Side-chain swaps in an antibody Fv against a Terriglobia plasmid stabilization system protein

An arginine projected from a helix of the target, a plasmid stabilization system protein from Terriglobia, and formed a salt bridge with a heavy-chain glutamate of the starting antibody. The surrounding site was mostly helical, with a short stretch of strand. All structures and outcomes here came from computation, with no binding measured.

Target: MKIEFLPRAEGDIIRQFRYYLVEQEAPMTAMRFREAVIESVKHLQPHPPIGSLFPGSIPGLRSWPVKGFEMIRIYYFEAPGCLRVVRVLHGKREVRRILKWEE

Starting design: VH: QVQLQQPGAELVQPGTSVRLSCKASGYTFTTYSMHWVKQRPGQGLEWIGEIFPYVGFANYNEKFKTKATLTVDKSSSTAYMQLSSLTSEDSAVYYCTRDLLFRMILAYWGQGTLVTVSA VL: DIQMTQSPASLSASVGETVTITCRASGNISFFLAWYQQKQGKSPQLLVYNTNNLADGVPSRFSGSESGTQYSLKINSLQPEDFGSYYCQHSGYTPATFGSGTKLELK

In silico complex, binder last:
Amino acid sequence: MKIEFLPRAEGDIIRQFRYYLVEQEAPMTAMRFREAVIESVKHLQPHPPIGSLFPGSIPGLRSWPVKGFEMIRIYYFEAPGCLRVVRVLHGKREVRRILKWEE
Amino acid sequence: QVQLQQPGAELVQPGTSVRLSCKASGYTFTTYSMHWVKQRPGQGLEWIGEIFPYVGFANYNEKFKTKATLTVDKSSSTAYMQLSSLTSEDSAVYYCTRDLLFRMILAYWGQGTLVTVSA
Amino acid sequence: DIQMTQSPASLSASVGETVTITCRASGNISFFLAWYQQKQGKSPQLLVYNTNNLADGVPSRFSGSESGTQYSLKINSLQPEDFGSYYCQHSGYTPATFGSGTKLELK
């Protein structure tokens, strides 16, 4: 199964990494976050449906928490032969606004 | 265009130190980590470490932690690697390389600096 | 540290042939594997990242795949410019480690 990080998801990860590295002056936390994102996507790849369905405009969108950083969630969906990571976001209110979540 | 400019060669004496340079252009220097890779003839490639230019934090391969020191000069968009206590085992080509994504996808490479440690 | 066992060490082939180079990881690296091409006297160049994503400008005759801990680079219909050395690299953990390389030579 092909893994694809969409450009906004890559930007999300970089921004959160820099938040720990620069704003929090916590380089070890930044390293741990980068590894946790990798481990979480690695966990999802063989079993994409384990993530919770996230209702909204993207059919089949799911979320999964970043291990050790559980307020940050990976938002992804499965396309034919591909797992696509759409966003990596902190906080529920921001997610609804960004992903145009409708109930 | 992303370019990483390295001097072609350095001839050095055993027991001394050398500082290798990597001048970056064509992108915002502080946005991406800079990596260093060693290649000895017939020995393949070894990752030395990475530096994050915005804060100057370096993350090393443990094998090289006492051999290499990574630094940057943000004002000149230049990364540096100092190799200390040179021996013949340090004779190699050394590449600077910039990642593509948030980790370890080495998309852009300098031409390499050949370090020769002569007896 | 994750070790990358690359095979074959060398390979002779003719233009127009299809070849496959493999790497085996000593542990689970999932999809975090890249392939590099290095022509004689030149720096390495990224071909494939995340197992099967082609880097910009890489021809579609190159493809990557995985099966368990085994990763493959396939080159369909070899061209004269494809001869050189190939390295795999895992990018899942630090330190990143490279395979020992495969030298692809004109038969």
């Amino acid at each position: 199964m092909k893994i694809e990080f969409l450009p906004r998801a890559e930007g999300d990860i970089i921004r959160q990494f820099r938040y720990y590295l620069v704003e929090q002056e916590a380089p070890m936390t930044a390293m741990r976050f980068r590894e946790a994102v990798i481990e979480s996507v690695k966990h999802l790849q063989p079993h994409p449906p384990i993530g919770s369905l996230f209702p909204g405009s993207i059919p089949g969108l799911r979320s999964w928490p970043v291990k050790g950083f559980e307020m940050i969630r990976i938002y992804y969906f499965e396309a034919p032969g591909c797992l696509r990571v759409v966003r990596v976001l902190h906080g529920k209110r921001e997610v609804r606004r960004i992903l145009k979540w409708e109930e | 265009q992303v370019q990483l400019q390295q001097p072609g060669a350095e001839l050095v004496q055993p027991g001394t130190s050398v500082r290798l340079s990597c001048k970056a252009s064509g992108y915002t220097f502080t946005t991406y980590s800079m990596h260093w890779v060693k290649q000895r003839p017939g020995q393949g490639l070894e990752w030395i470490g990475e530096i994050f230019p915005y804060v100057g934090f370096a993350n090393y391969n443990e094998k090289f932690k006492t051999k290499a020191t990574l630094t940057v000069d943000k004002s000149s968009s230049t990364a540096y690697m100092q190799l200390s206590s040179l021996t013949s085992e340090d004779s190699a080509v050394y590449y600077c390389t910039r990642d593509l994504l948030f980790r370890m996808i080495l998309a852009y490479w300098g031409q390499g600096t050949l370090v020769t440690v002569s007896a | 540290d994750i070790q990358m066992t690359q095979s074959p060490a060398s390979l002779s082939a003719s233009v127009g042939e299809t070849v496959t180079i493999t790497c085996r990881a000593s542990g689970n690296i999932s999809f975090f594997l890249a392939w590099y091409q290095q022509k004689q006297g030149k720096s390495p160049q990224l071909l494939v990242y995340n197992t099967n994503n082609l880097a910009d400008g890489v021809p579609s005759r190159f493809s990557g795949s995985e099966s368990g801990t085994q990763y493959s680079l396939k080159i369909n219909s070899l061209q004269p410019e494809d001869f050189g050395s190939y390295y795999c690299q895992h990018s899942g953990y630090t330190p990143a480690t490279f395979g020992s390389g495969t030298k692809l030579e004109l038969k």

Binder residues carry H: or L: for the heavy or light chain, and target residues have no prefix. Numbering is sequential along each chain.

The first trial made the swap H:F52M in CDR-H2, where the phenylalanine lay against Phe17, Leu21 and Met31. It was predicted to be deleterious, and the starting design stayed in place. Methionine reached the same residues, but contacts shifted elsewhere, and the losses included the backbone hydrogen bond from H:Thr31 to Arg18. A rigid ring probably braced this hydrophobic patch better than a flexible chain.

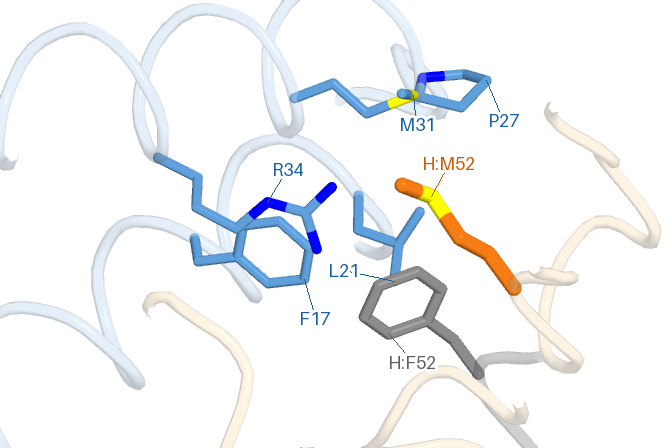
H:F52M beside Phe17, Leu21 and Met31, with the old side chain in gray, the new one in orange and target residues in blue. These views use one predicted model apiece and draw its polar contacts as dashes; only those that persist from model to model count as bonds in the text.

In CDR-L2, L:N53Y replaced an asparagine that hydrogen-bonded to the backbone of Ile3 in the target's strand. The prediction was neutral, and the swap was not kept. Tyrosine gave up that bond and rested against Lys2, perhaps a roughly even trade.

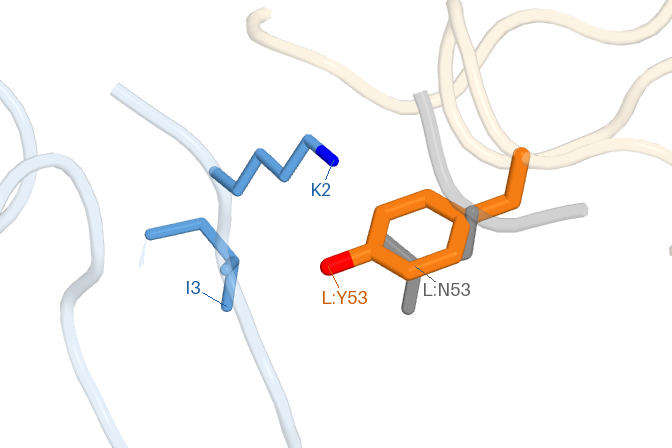
L:N53Y with Lys2 and Ile3.

H:F102W enlarged a CDR-H3 phenylalanine that only grazed Ile14 and Arg34. This was predicted to be beneficial, and the variant became the best design so far. Tryptophan settled against Phe5, Ile13, Ile14, Arg34 and Ile38, while its backbone hydrogen-bonded to Arg34. The larger ring system appeared to fill a mostly hydrophobic hollow between the strand and the helices that phenylalanine had left partly empty.

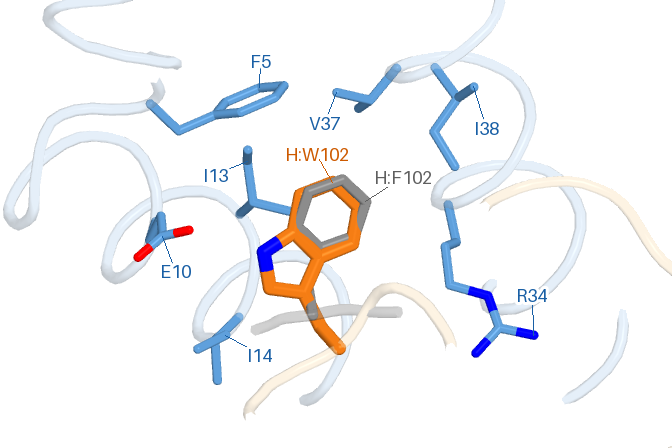
H:F102W among Phe5, Ile13, Ile14, Arg34 and Ile38.

With the tryptophan in place, H:F57L changed a CDR-H2 ring that covered Pro27, Met28 and Met31. The swap was predicted to be strongly deleterious and was dropped. Leucine held on to Pro27 alone. Methionine side chains pack well against aromatic faces, so a smaller, branched residue was probably a poor substitute even though it was also hydrophobic.

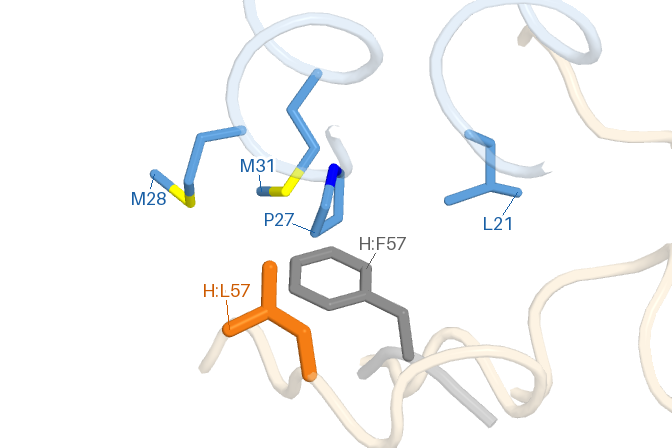
H:F57L near Pro27, Met28 and Met31.

The next trial paired L:S30Y in CDR-L1 with L:Y93K in CDR-L3. The serine touched Lys42 and hydrogen-bonded to Gln45, while the tyrosine lay against Glu39 and Lys42 and hydrogen-bonded to both. Together the swaps were predicted to be deleterious, and neither was kept. L:Tyr30 still met Lys42 but lost Gln45, L:Lys93 found no lasting partner, and the backbone bond from L:Asn28 to Lys42 disappeared. The lost hydrogen bonds or a new positive charge near Lys42 could have been responsible, but the effects of the two swaps could not be separated.

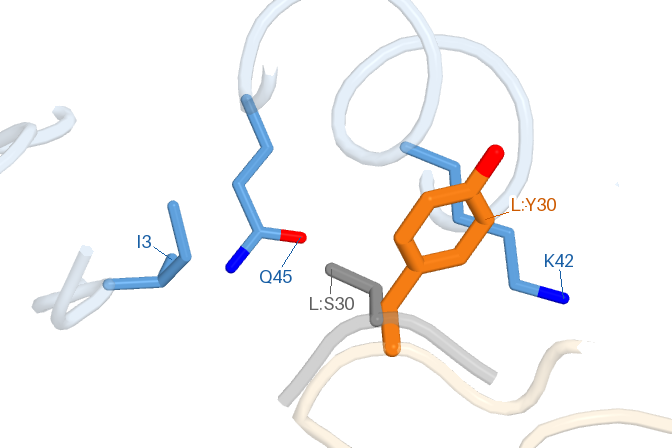
L:S30Y with Ile3, Lys42 and Gln45.

L:F32Y added a hydroxyl to a CDR-L1 ring that sat on Ile38. It was predicted to be neutral, so phenylalanine stayed. Tyrosine preserved the packing and added a hydrogen bond to the Ile38 backbone. That bond may only have repaid the cost of taking the hydroxyl out of water.

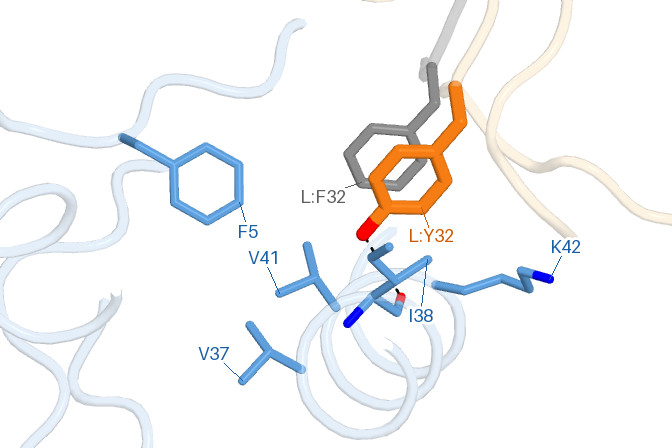
L:F32Y beside Phe5, Ile38 and Lys42.

One position earlier, L:F31I replaced a phenylalanine in contact with Ile3. This swap was also neutral in the prediction and was set aside. Isoleucine made the same contact, suggesting that an aliphatic side chain could serve as well as a ring against this part of the strand.

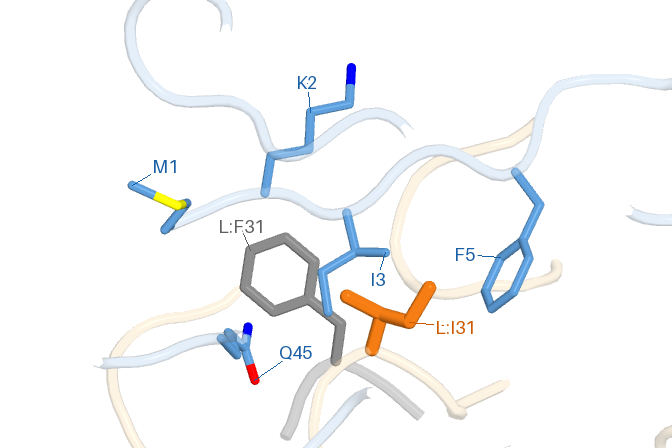
L:F31I near Lys2, Ile3 and Phe5.

L:N52Q lengthened a CDR-L2 amide side chain that leaned on Lys2. Predicted to be neutral, it was not carried forward. Glutamine added a hydrogen bond to Lys2. Elsewhere, L:Tyr93 lost its hydrogen bonds to Glu39 and Lys42 while the backbone of L:Gly92 gained one to Lys42, so the polar gains and losses may have cancelled.

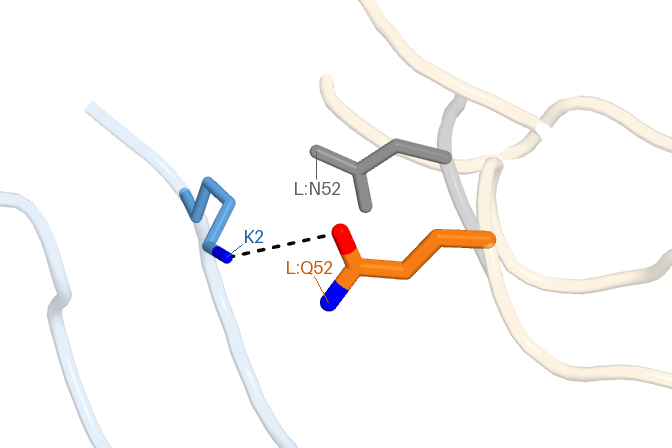
L:N52Q next to Lys2.

L:Y93M removed the CDR-L3 tyrosine that, in the best design so far, still touched and hydrogen-bonded to Glu39 and Lys42. The swap was predicted to be beneficial and was kept alongside H:F102W. Methionine only brushed Glu35 and Lys42, and the L:Gly92 backbone bonded to Lys42. The loop may have sat more comfortably without the ring. However, the same backbone bond had appeared in the neutral L:N52Q trial, so the contacts did not fully explain the gain.

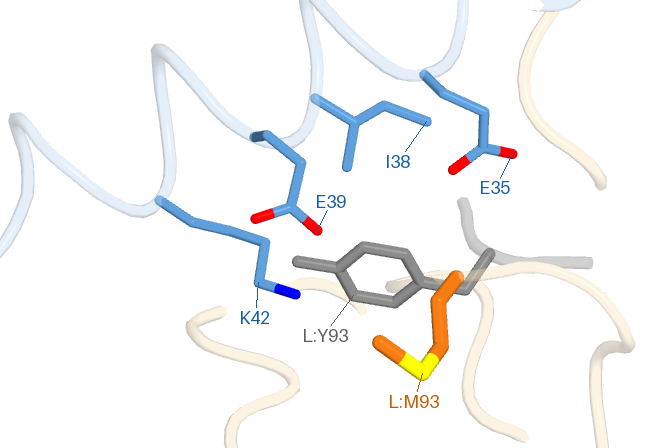
L:Y93M with Glu35, Glu39 and Lys42.

H:Y54V and L:N52I were then tried together. The CDR-H2 tyrosine rested on Val22, and the CDR-L2 asparagine by now had only a glancing contact with Lys2. The pair was predicted to be beneficial, and both swaps entered the best design so far. Valine fitted against Arg18 as well as Val22, and isoleucine lay along Lys2. In addition, the H:Thr30 backbone bonded to Arg18, H:Phe57 reached Leu21, and H:Trp102 hydrogen-bonded to Glu10. A smaller residue may have let the heavy-chain loops settle closer, although this trial isolated neither swap.

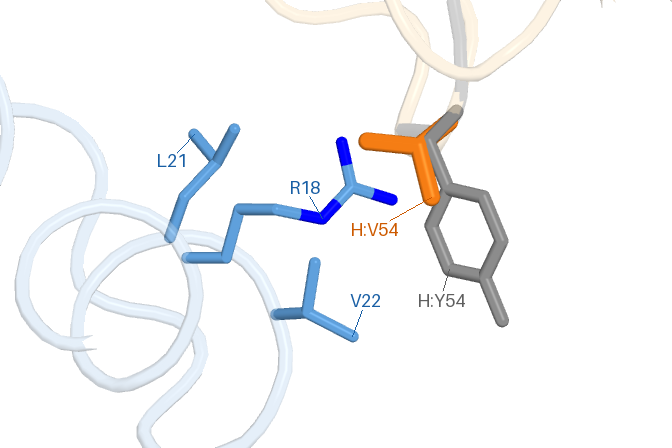
H:Y54V beside Arg18, Leu21 and Val22.

In CDR-H3, H:M104L exchanged a methionine that scarcely reached Arg34. The predicted effect was neutral, and methionine was retained. Leucine made equally faint contact, which suggested that neither side chain contributed much to the interface.

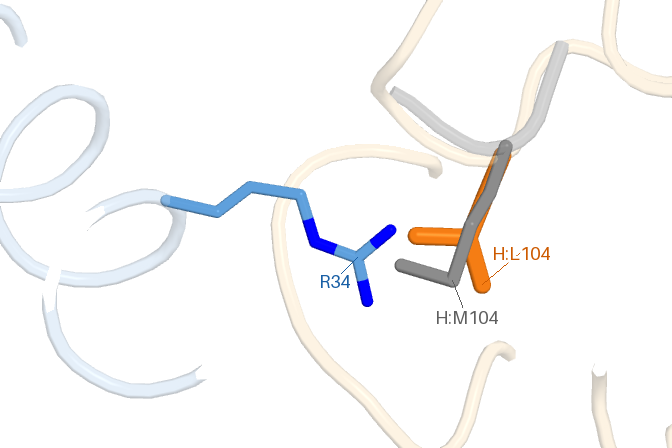
H:M104L near Arg34.

Another trial combined H:M104L with H:F57Y. The methionine skimmed Arg34, while the phenylalanine spanned Leu21, Pro27, Met28 and Met31. This combination was predicted to be neutral and was not adopted. Tyrosine kept Pro27 and Met31 but lost Leu21 and Met28, leucine remained marginal, and L:Met93 came to rest on Glu35. Since H:M104L had been neutral alone, tyrosine seemed an acceptable substitute, probably because it still presented an aromatic face to Met31.

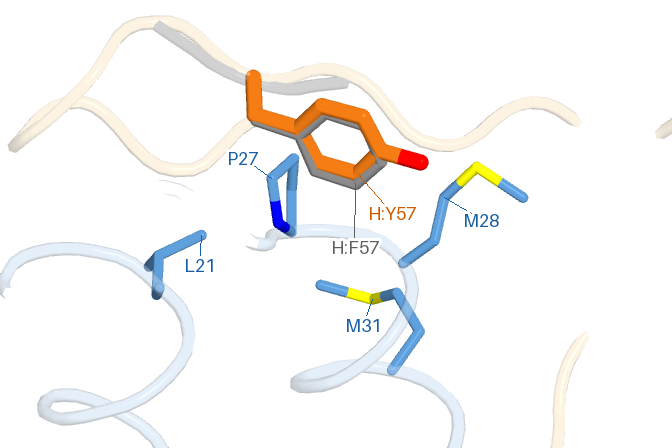
H:F57Y with Leu21, Pro27, Met28 and Met31.

L:I52S put a small polar residue in place of the isoleucine lying along Lys2. It too was predicted to be neutral, and isoleucine stayed. Serine hardly met Lys2, and L:Phe31 traded its contact with Lys2 for one with Phe5. Packing against this lysine therefore seemed to matter little, which pointed indirectly to H:Y54V as the larger part of the earlier paired gain.

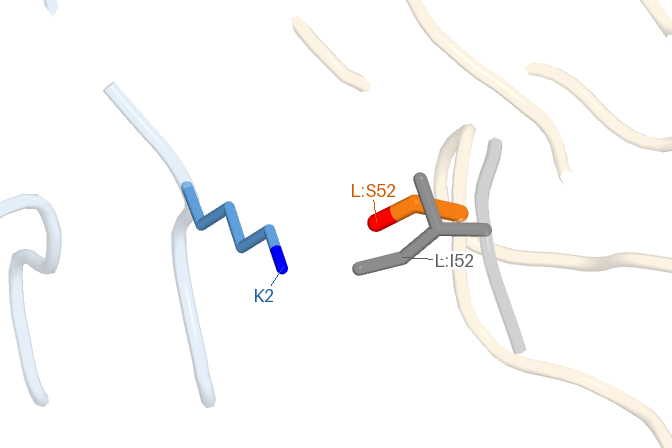
L:I52S beside Lys2.

H:F57R introduced a positive charge where the phenylalanine covered Leu21, Pro27, Met28 and Met31. The prediction was strongly deleterious, and the swap was discarded. Arginine touched only Pro27. H:Val55 lost Val22 and H:Leu101 lost Glu10, although H:Val54 gained Leu21 and H:Arg103 formed a salt bridge with Glu10. As with leucine at this position, the likely cause was the loss of a ring over the nonpolar patch, particularly over Met31.

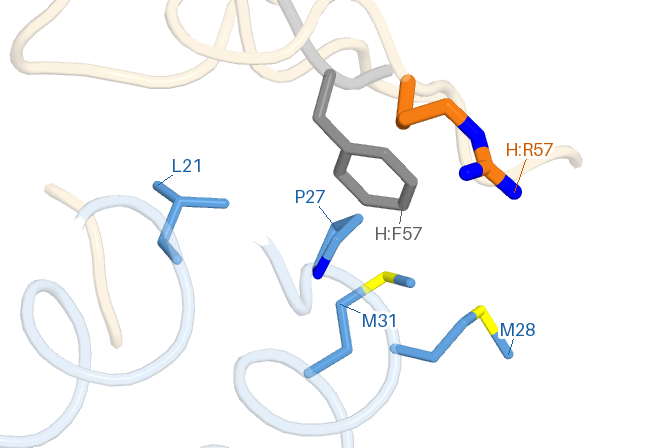
H:F57R among Leu21, Pro27, Met28 and Met31.

Nearby, H:V55T altered a CDR-H2 valine nestled against Leu21 and Val22. The swap was predicted to be neutral and was left out. Threonine has nearly the same branched shape and kept both contacts, so shape may have mattered more here than a fully nonpolar surface.

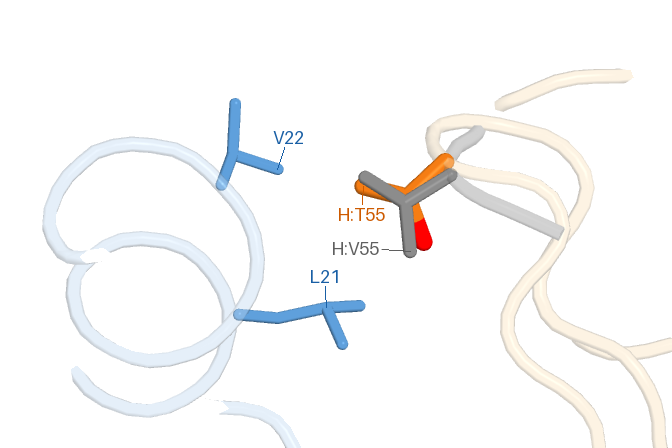
H:V55T with Leu21 and Val22.

L:T94S took a methyl group from a CDR-L3 threonine in slight contact with Arg34. With a neutral prediction, the best design so far was unchanged. Serine had no persistent contact with the target, and the original touch had probably been too light to matter.

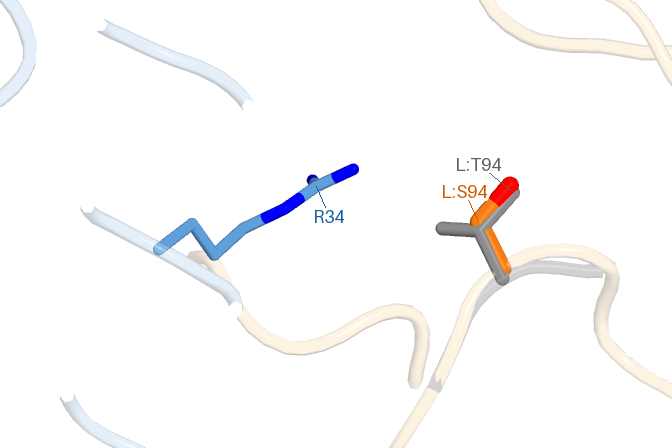
L:T94S near Arg34.

The overall best design carried H:F102W, L:Y93M, H:Y54V and L:N52I. Together these swaps were predicted to be strongly beneficial relative to the start, and the interface was modelled with confidence.

Final design: VH: QVQLQQPGAELVQPGTSVRLSCKASGYTFTTYSMHWVKQRPGQGLEWIGEIFPVVGFANYNEKFKTKATLTVDKSSSTAYMQLSSLTSEDSAVYYCTRDLLWRMILAYWGQGTLVTVSA VL: DIQMTQSPASLSASVGETVTITCRASGNISFFLAWYQQKQGKSPQLLVYNTINLADGVPSRFSGSESGTQYSLKINSLQPEDFGSYYCQHSGMTPATFGSGTKLELK

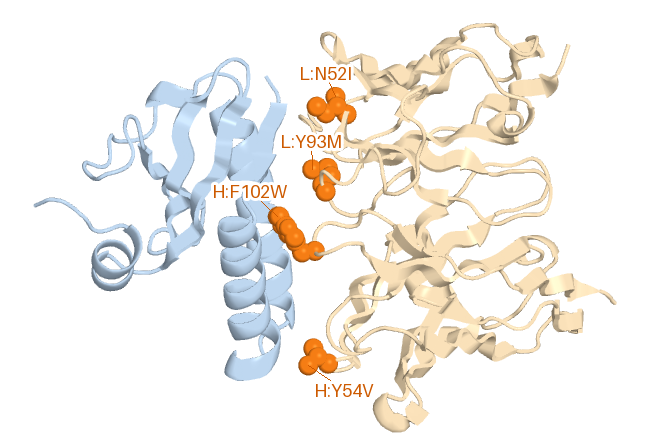
The whole final complex, with the target in pale blue, the binder in pale orange and side chains that differ from the start as orange spheres.

Against this target, the predictions favored an interface carried by heavy-chain aromatics: tryptophan at H:102 among Phe5, Ile13, Ile14 and Ile38, phenylalanine at H:52 against Phe17, Leu21 and Met31, and phenylalanine or tyrosine at H:57 over Pro27 and Met31. Small branched residues at H:54 and H:55 suited the surface around Val22, although the evidence for H:54 came from a paired swap. Polar contacts framed this core, including the untested salt bridge from H:Glu50 to Arg34, backbone bonds to Arg18 and Lys42, and the bond from L:Ser30 to Gln45.

On the light chain, the predictions favored methionine over tyrosine at L:93 and tolerated varied side chains facing Lys2 and Ile3. They argued against combining tyrosine at L:30 with lysine at L:93, against methionine at H:52, and most strongly against giving up the aromatic ring at H:57.